# A helical minibinder against an enterobacterial immunoglobulin-binding regulator

This site on the immunoglobulin-binding regulator from Enterobacteriaceae mixes nonpolar side chains with charged groups and exposed backbone. A binder has to cover the greasy surface while providing partners for the polar groups it takes out of water.

Target sequence, which may be one domain of the protein: MLPEDIVHSLADWLSKMNDLEKIAALNSLQRFIHYHGPFRNEPVGCVQWIPAECVIANDYNPNTISPVERKILELSLLQDGFTQPIVVTVGRAEELHYHVMDGYQRYLLSQKPLLRKRLRGHIPVTIIRPQDDAIFSLMAAVTREQVIINTK

Starting binder, 63 residues long: SKRERVIAAAKAVLKYAEKFKKLVKKNGSDGKRKNLNPEEEVVYDKLEDAKHDLMVERVRAAQ

In silico complex, binder last:
Amino acid sequence: MLPEDIVHSLADWLSKMNDLEKIAALNSLQRFIHYHGPFRNEPVGCVQWIPAECVIANDYNPNTISPVERKILELSLLQDGFTQPIVVTVGRAEELHYHVMDGYQRYLLSQKPLLRKRLRGHIPVTIIRPQDDAIFSLMAAVTREQVIINTK
Amino acid sequence: SKRERVIAAAKAVLKYAEKFKKLVKKNGSDGKRKNLNPEEEVVYDKLEDAKHDLMVERVRAAQ
């Protein structure tokens, strides 16, 4: 059971937020809890709700399903919601986006008008982090992005 | 503003990338995720979170 002072602080923090702000707060809380818990290396412990546009899906479409299977999956999403996250990995450093590793059909179905509206354009992801990080390429790409932003 | 959040996220990425690079050099480690010690792991997690935030904020600013 959470201590009452923590409960009151969380309630106060959330009380003035709109839905987009609450999603950001949710994501922050999930990261905080995840890093302070014993399962830091398990991505399923830190689901993040992100805009679907953060993901480039067309690069990874290894499988198709039948129209019947797709309809069953769509009805499951409508009735039960997301029961499993979409698994993504980081894109190339200079592109700054994610690629789908698992859940491609659920990603596509989630973007249909009814589900997209219900989900506020967001999808639940778990992120597979790279073993090797291209630090210099990342720093160069991010520095270029700052220059572009500051010249506008 | 949306623009300010993108700039802040980009600064955080650069900050933690620099910290991670210095820490790996100080420790003489190879910088690979599987081999990070706990101190390096904390900085790595912050860097990856900052990269994630930058990706999200760029999308939100474009909307």

All structures and binding effects described here came from computation rather than experiment. Each variant was made from the working design, the best one up to that point, and compared with it.

## The second helix and the patch around target Leu96

R58L replaced an arginine in the binder's second helix that lay against target Leu96, hydrogen-bonded to its backbone and formed a salt bridge with target Glu145. The variant was predicted to bind more weakly. No reliable pose emerged, but leucine can make neither polar interaction, which may explain the loss.

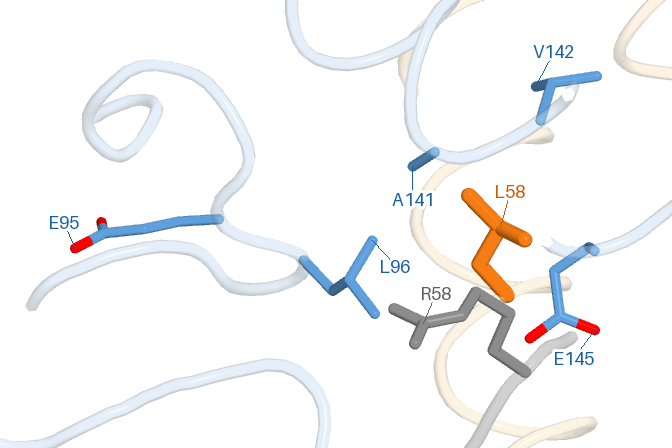
R58L near target Leu96, Val142 and Glu145, with the old side chain gray, the new one orange and target residues blue. Only one of the repeated predictions is pictured each time, with dashes for its possible hydrogen bonds; the text counts only contacts that most of the models share.

M55G removed a side chain that rested on target Leu96, His97 and Tyr98. Predicted binding weakened, and the binder could not be placed with confidence. Glycine probably left this patch uncovered and may also have loosened the helix.

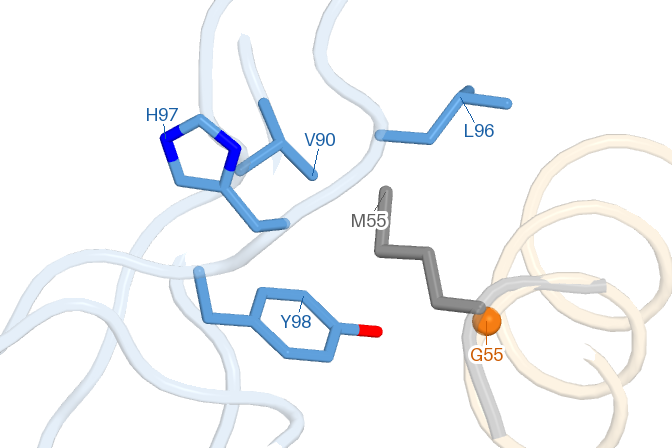
M55G, laid onto the earlier pose, beside target Leu96, His97 and Tyr98.

R3Q/K32R/H52N changed Arg3, which bonded to the backbone of target Ile149 and Asn150; Lys32, which grazed target Gln131 and Asp132; and His52, which met target Tyr98 and Ile127. The variant was predicted to bind about as tightly and was not kept. In a shifted pose, Gln3 had no steady contact, while Asn52 retained the hydrogen bond to Tyr98. A new salt bridge from binder Glu48 to target Arg129 may have offset the losses.

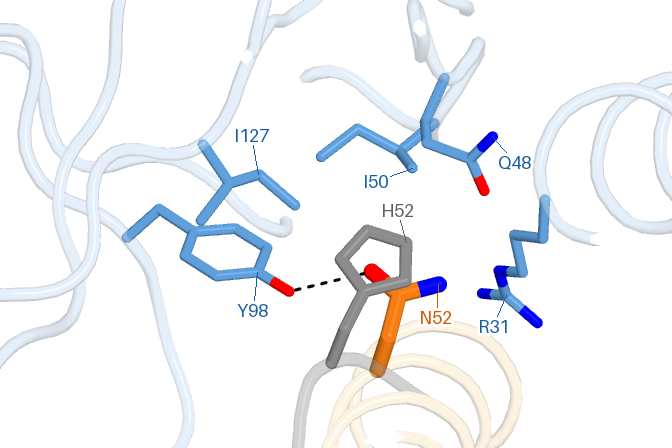
H52N among target Gln48, Tyr98 and Ile127.

R58I exchanged the arginine touching target Leu96 and Glu145 for a branched hydrocarbon. This variant was expected to bind more weakly and had no dependable pose. As with leucine, nonpolar bulk apparently could not stand in for arginine's reach and charge.

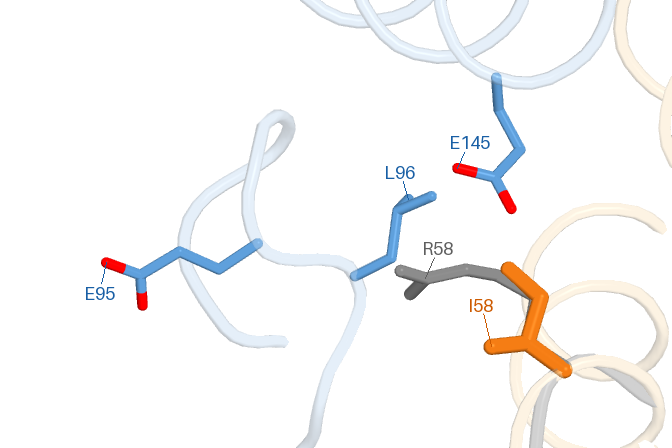
R58I, laid onto the earlier pose, near target Glu95, Leu96 and Glu145.

V6R/E41R/M55E altered Val6 on target Ile149, Glu41 at the fringe of target Arg40 and Asn41, and Met55 on the Leu96 patch. Much weaker binding was predicted, with no trustworthy pose. Burying a carboxylate at position 55 was a plausible cause, although that edit was not tested alone.

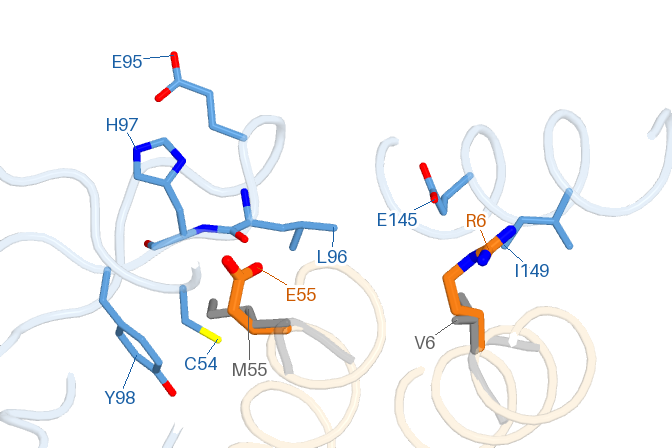
M55E and V6R, laid onto the earlier pose, with target Leu96, Tyr98 and Ile149.

## The binder's C-terminal end and target Pro51

R60Y replaced an arginine that leaned on target Pro51 and hydrogen-bonded to target His122. The variant was predicted to bind much more tightly and became the working design. Tyr60 kept both interactions and also packed against His122. Its ring probably offered a broader, more rigid surface while preserving a polar tip.

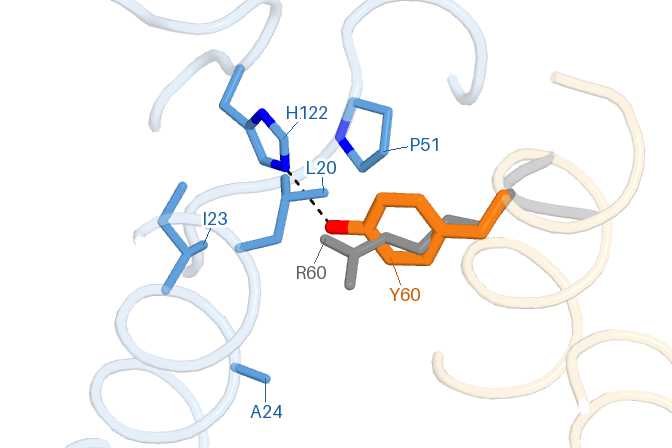
R60Y beside target Leu20, Pro51 and His122.

D49E/M55I/V59N changed Asp49, which paired with target Arg31 and Arg129 and hydrogen-bonded to target Tyr35; Met55 on the Leu96 patch; and Val59 on target Pro51, Glu53 and Cys54. Computed binding was far weaker. Glu49 kept only the Arg31 salt bridge, Asn59 lost Pro51, and Ile55 stayed on its patch. The longer acid may have fitted the polar network poorly, though the other edits could have contributed.

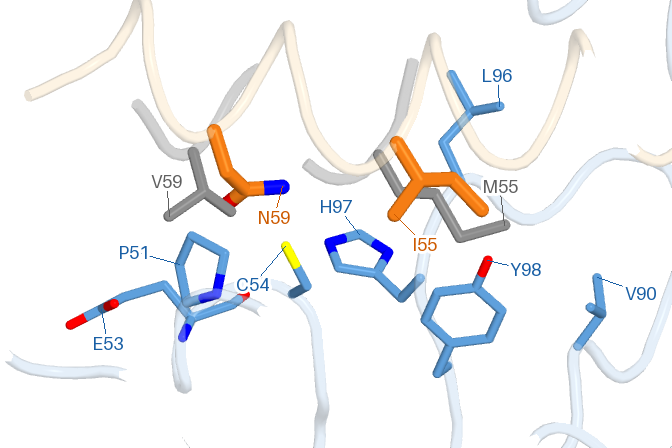
M55I and V59N with target Pro51, Cys54, Leu96 and Tyr98.

Q63I changed the binder's last residue, which now only brushed target Pro51 and Glu53. The variant was modelled as binding more weakly. Ile63 settled against Glu53, but the pose shifted and binder Arg3, Val6 and Ile7 came off target Ile149, possibly costing more than the new contacts returned.

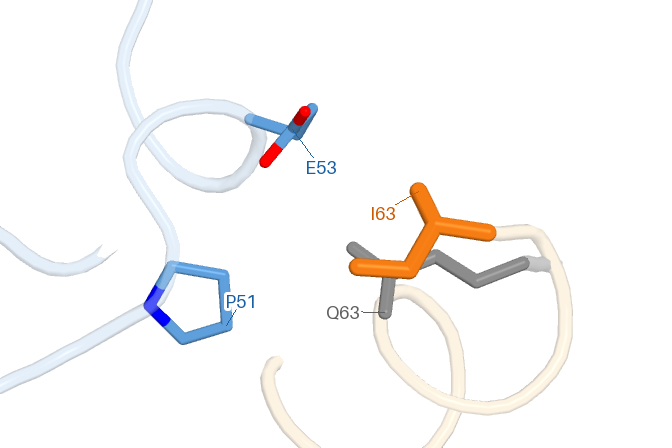
Q63I next to target Pro51 and Glu53.

## The first helix and the polar cluster around target Arg31

A17Y/K32Y/D53Q replaced Ala17 on target Met139, Lys32 on target Asp132, and Asp53, salt-bridged to target Arg31. It was predicted to bind much more weakly. Tyr17 bonded to the backbone of target Phe136 and Tyr32 spread along the target loop, but Gln53 had no lasting partner. Losing the charge pair may have outweighed those additions.

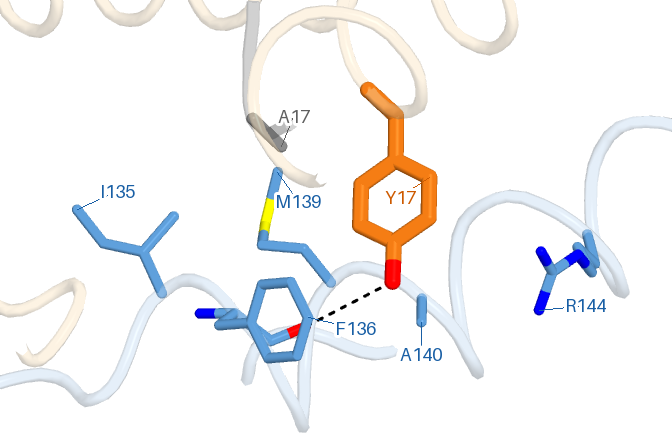
A17Y near target Ile135, Phe136 and Met139.

K21V shortened a first-helix side chain that lay on target Ile135. Weaker binding was predicted. Val21 touched target Leu138 instead, and the start of the helix left target Ile149. Valine's modest helix propensity or altered packing might have been responsible.

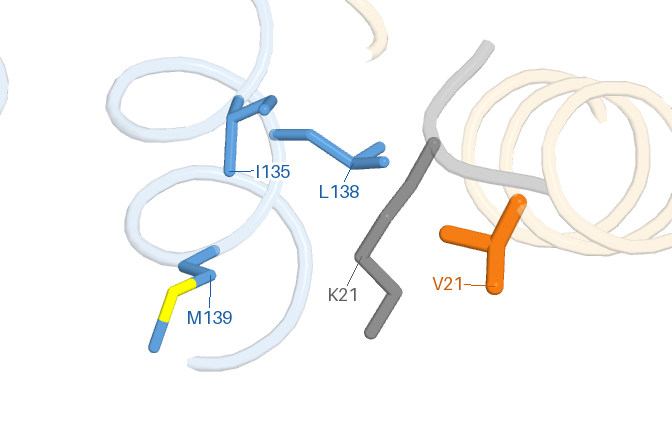
K21V with target Ile135, Leu138 and Met139.

L14M/V42W/D49Y altered Leu14 on target Met139 and Val142, Val42 with no steady partner, and Asp49 between the target arginines. The variant was expected to bind more weakly. Met14 lost contact and Trp42 only skimmed target Tyr35. Tyr49 still lay against target Arg31 and Tyr35 but made no salt bridges, a likely part of the cost.

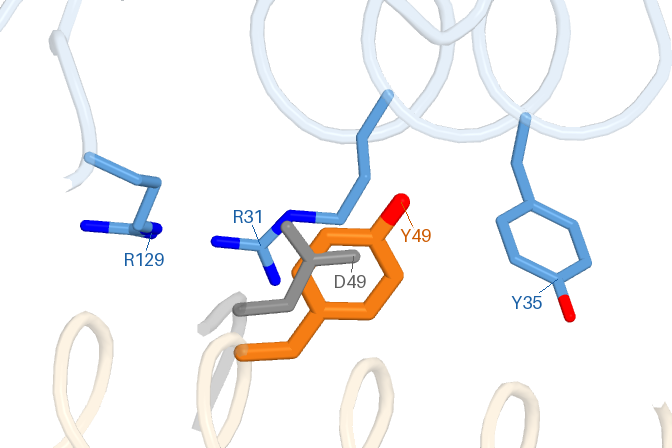
D49Y among target Arg31, Tyr35 and Arg129.

F20Y/D49P/Y60M changed Phe20 on target Ile135, Asp49 in its polar network, and Tyr60 on target Pro51 and His122. Predicted binding fell sharply. Tyr20 held its contact, Pro49 scarcely reached target Arg31, and Met60 traded His122 for target Leu20. Lost polar bonds and a proline inside the helix probably both hurt.

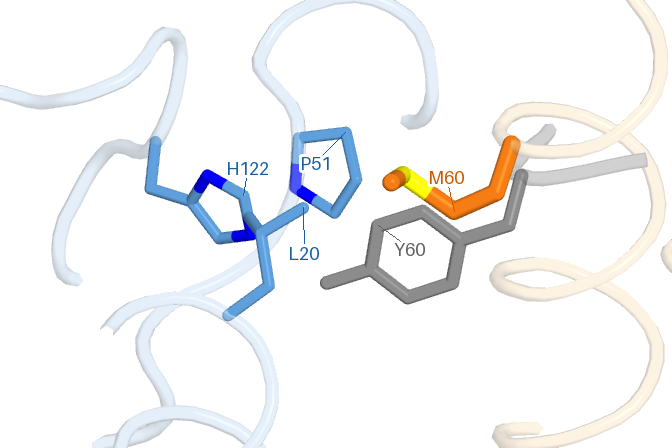
Y60M beside target Leu20, Pro51 and His122.

## The face of the second helix and the connecting loop

V6W/R58F/Q63M replaced Val6 on target Ile149, Arg58 on target Leu96 and Glu145, and the lightly engaged Gln63. The variant was predicted to bind far more weakly. Its pose was too uncertain to assign contacts, but the result agreed with the earlier nonpolar replacements of Arg58.

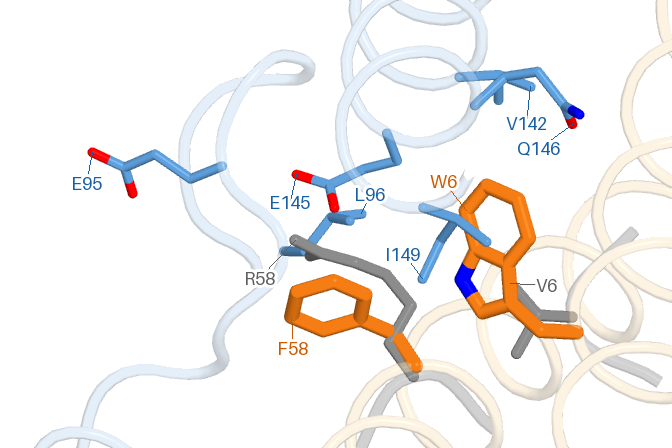
R58F and V6W with target Leu96, Glu145 and Ile149.

E48F/K51Y/M55I changed Glu48, which lay on target Arg129 and Pro130 near the like-charged target Asp133; Lys51, which paired with that aspartate and touched target Leu138; and Met55 on the Leu96 patch. Tighter binding was predicted, and this became the working design. Phe48 covered target Val90, Ile127, Arg129 and Pro130. Tyr51 met target Val90, Ala93 and Leu96 and bonded to the Ala93 backbone, while Ile55 exchanged Val90 for target Cys54. Wider nonpolar burial and relief of charge repulsion probably outweighed the first helix's lost contacts with target Ile149, though no edit could be credited individually.

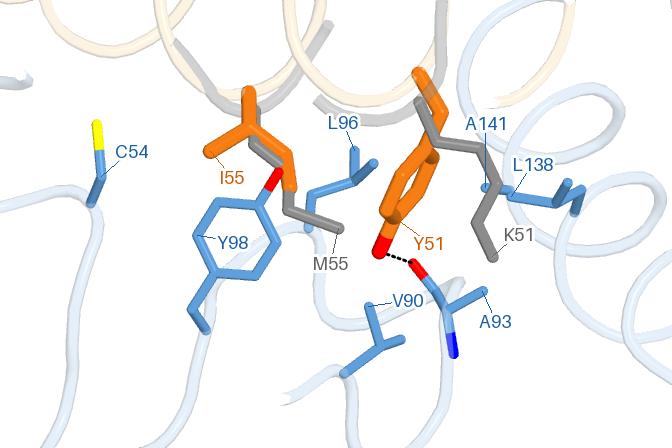
M55I and K51Y with target Cys54, Val90, Ala93 and Leu96.

L14I/R33Y/F48E altered Leu14, now without a steady contact; Arg33, which touched target Arg129 and shared a backbone hydrogen bond with target Gln131; and Phe48 on the surface around target Ile127. The variant was computed to bind more weakly. Ile14 reached target Arg144, Tyr33 left Gln131 for target Arg40 and Asn41, and Glu48 paired with Arg129 as binder Asp45 and Asp49 lost their bridges to it. The added acid seemed to redistribute charge pairs while giving up nonpolar cover.

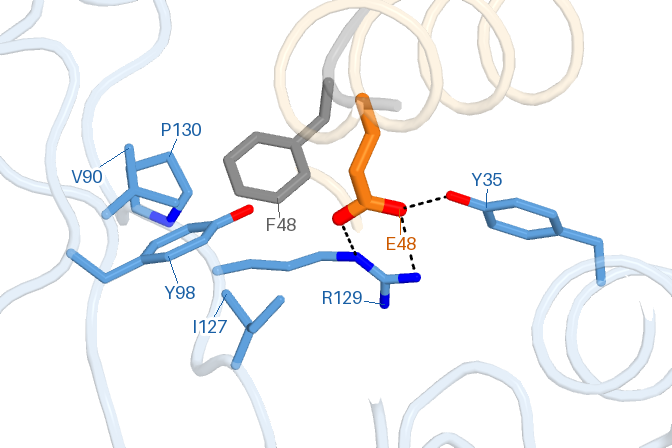
F48E among target Tyr35, Val90, Ile127 and Arg129.

K32Q changed a loop lysine that grazed target Gln131. Predicted binding was essentially unchanged, and the working design stayed as it was. Gln32 only brushed target Gln131 and Asp132, suggesting that this side chain contributed little.

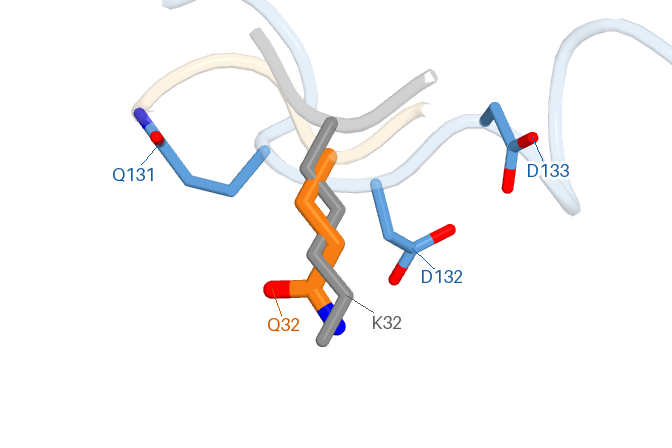
K32Q near target Gln131, Asp132 and Asp133.

D49Q/I55L/Y60W replaced Asp49 at target Arg31, Tyr35 and Arg129, Ile55 on the Leu96 patch, and Tyr60 at target Pro51 and His122. It was predicted to bind more weakly. Leu55 kept the same partners, but Gln49 merely rested on Arg31, and Trp60 left His122 for target Leu20. The missing polar bonds at positions 49 and 60 were the likelier causes.

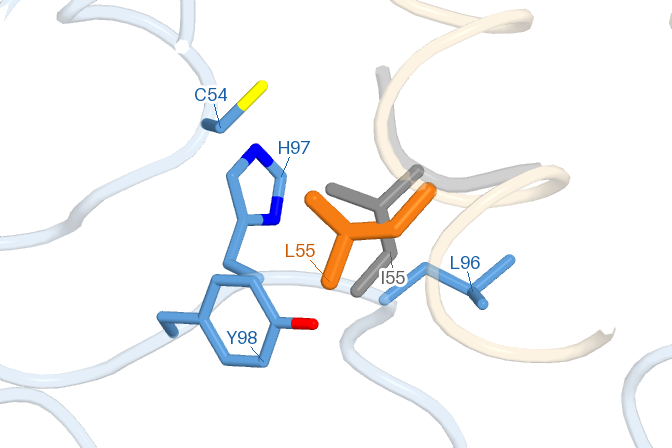
I55L with target Cys54, Leu96, His97 and Tyr98.

## The whole interface

The best design carried E48F/K51Y/M55I/R60Y. It had a confidently modelled interface and was predicted to bind much more tightly than the start.

Final sequence: SKRERVIAAAKAVLKYAEKFKKLVKKNGSDGKRKNLNPEEEVVYDKLFDAYHDLIVERVYAAQ

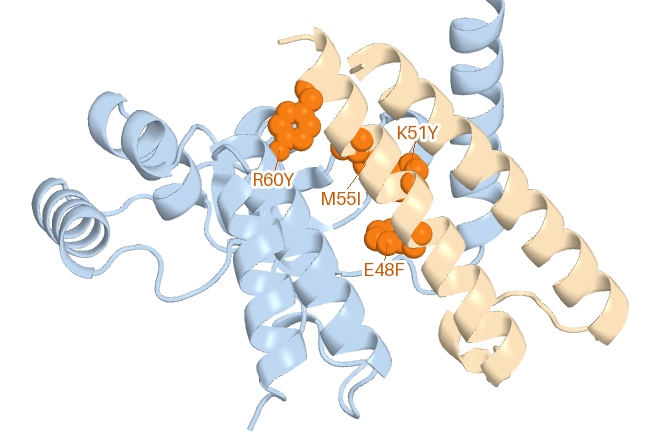
The final complex, with the target pale blue, the binder pale orange and side chains that differ from the start as orange spheres.

The predictions favored an interface carried by the binder's second helix, helped by the backbone bond from loop residue Arg33 to target Gln131. The first helix ended with no steady contacts. Phe48 and Tyr51 together suited the surface around target Val90, with aliphatic binder residues at 54, 55, 56 and 59 continuing the nonpolar face. Tyrosine at 60, which combined ring packing with a hydrogen bond to target His122, gave the only gain traced to a single edit.

The predictions also favored aspartates at 49 and 53 facing the target's arginines, although these were only changed alongside other residues. Arginine was preferred at 58, even though its final contact was limited to target Leu96. They argued against nonpolar replacements at 58, glycine or probably a charge at 55, and a longer or uncharged side chain at 49. New peripheral contacts brought no predicted benefit in variants that also gave up the central salt bridges.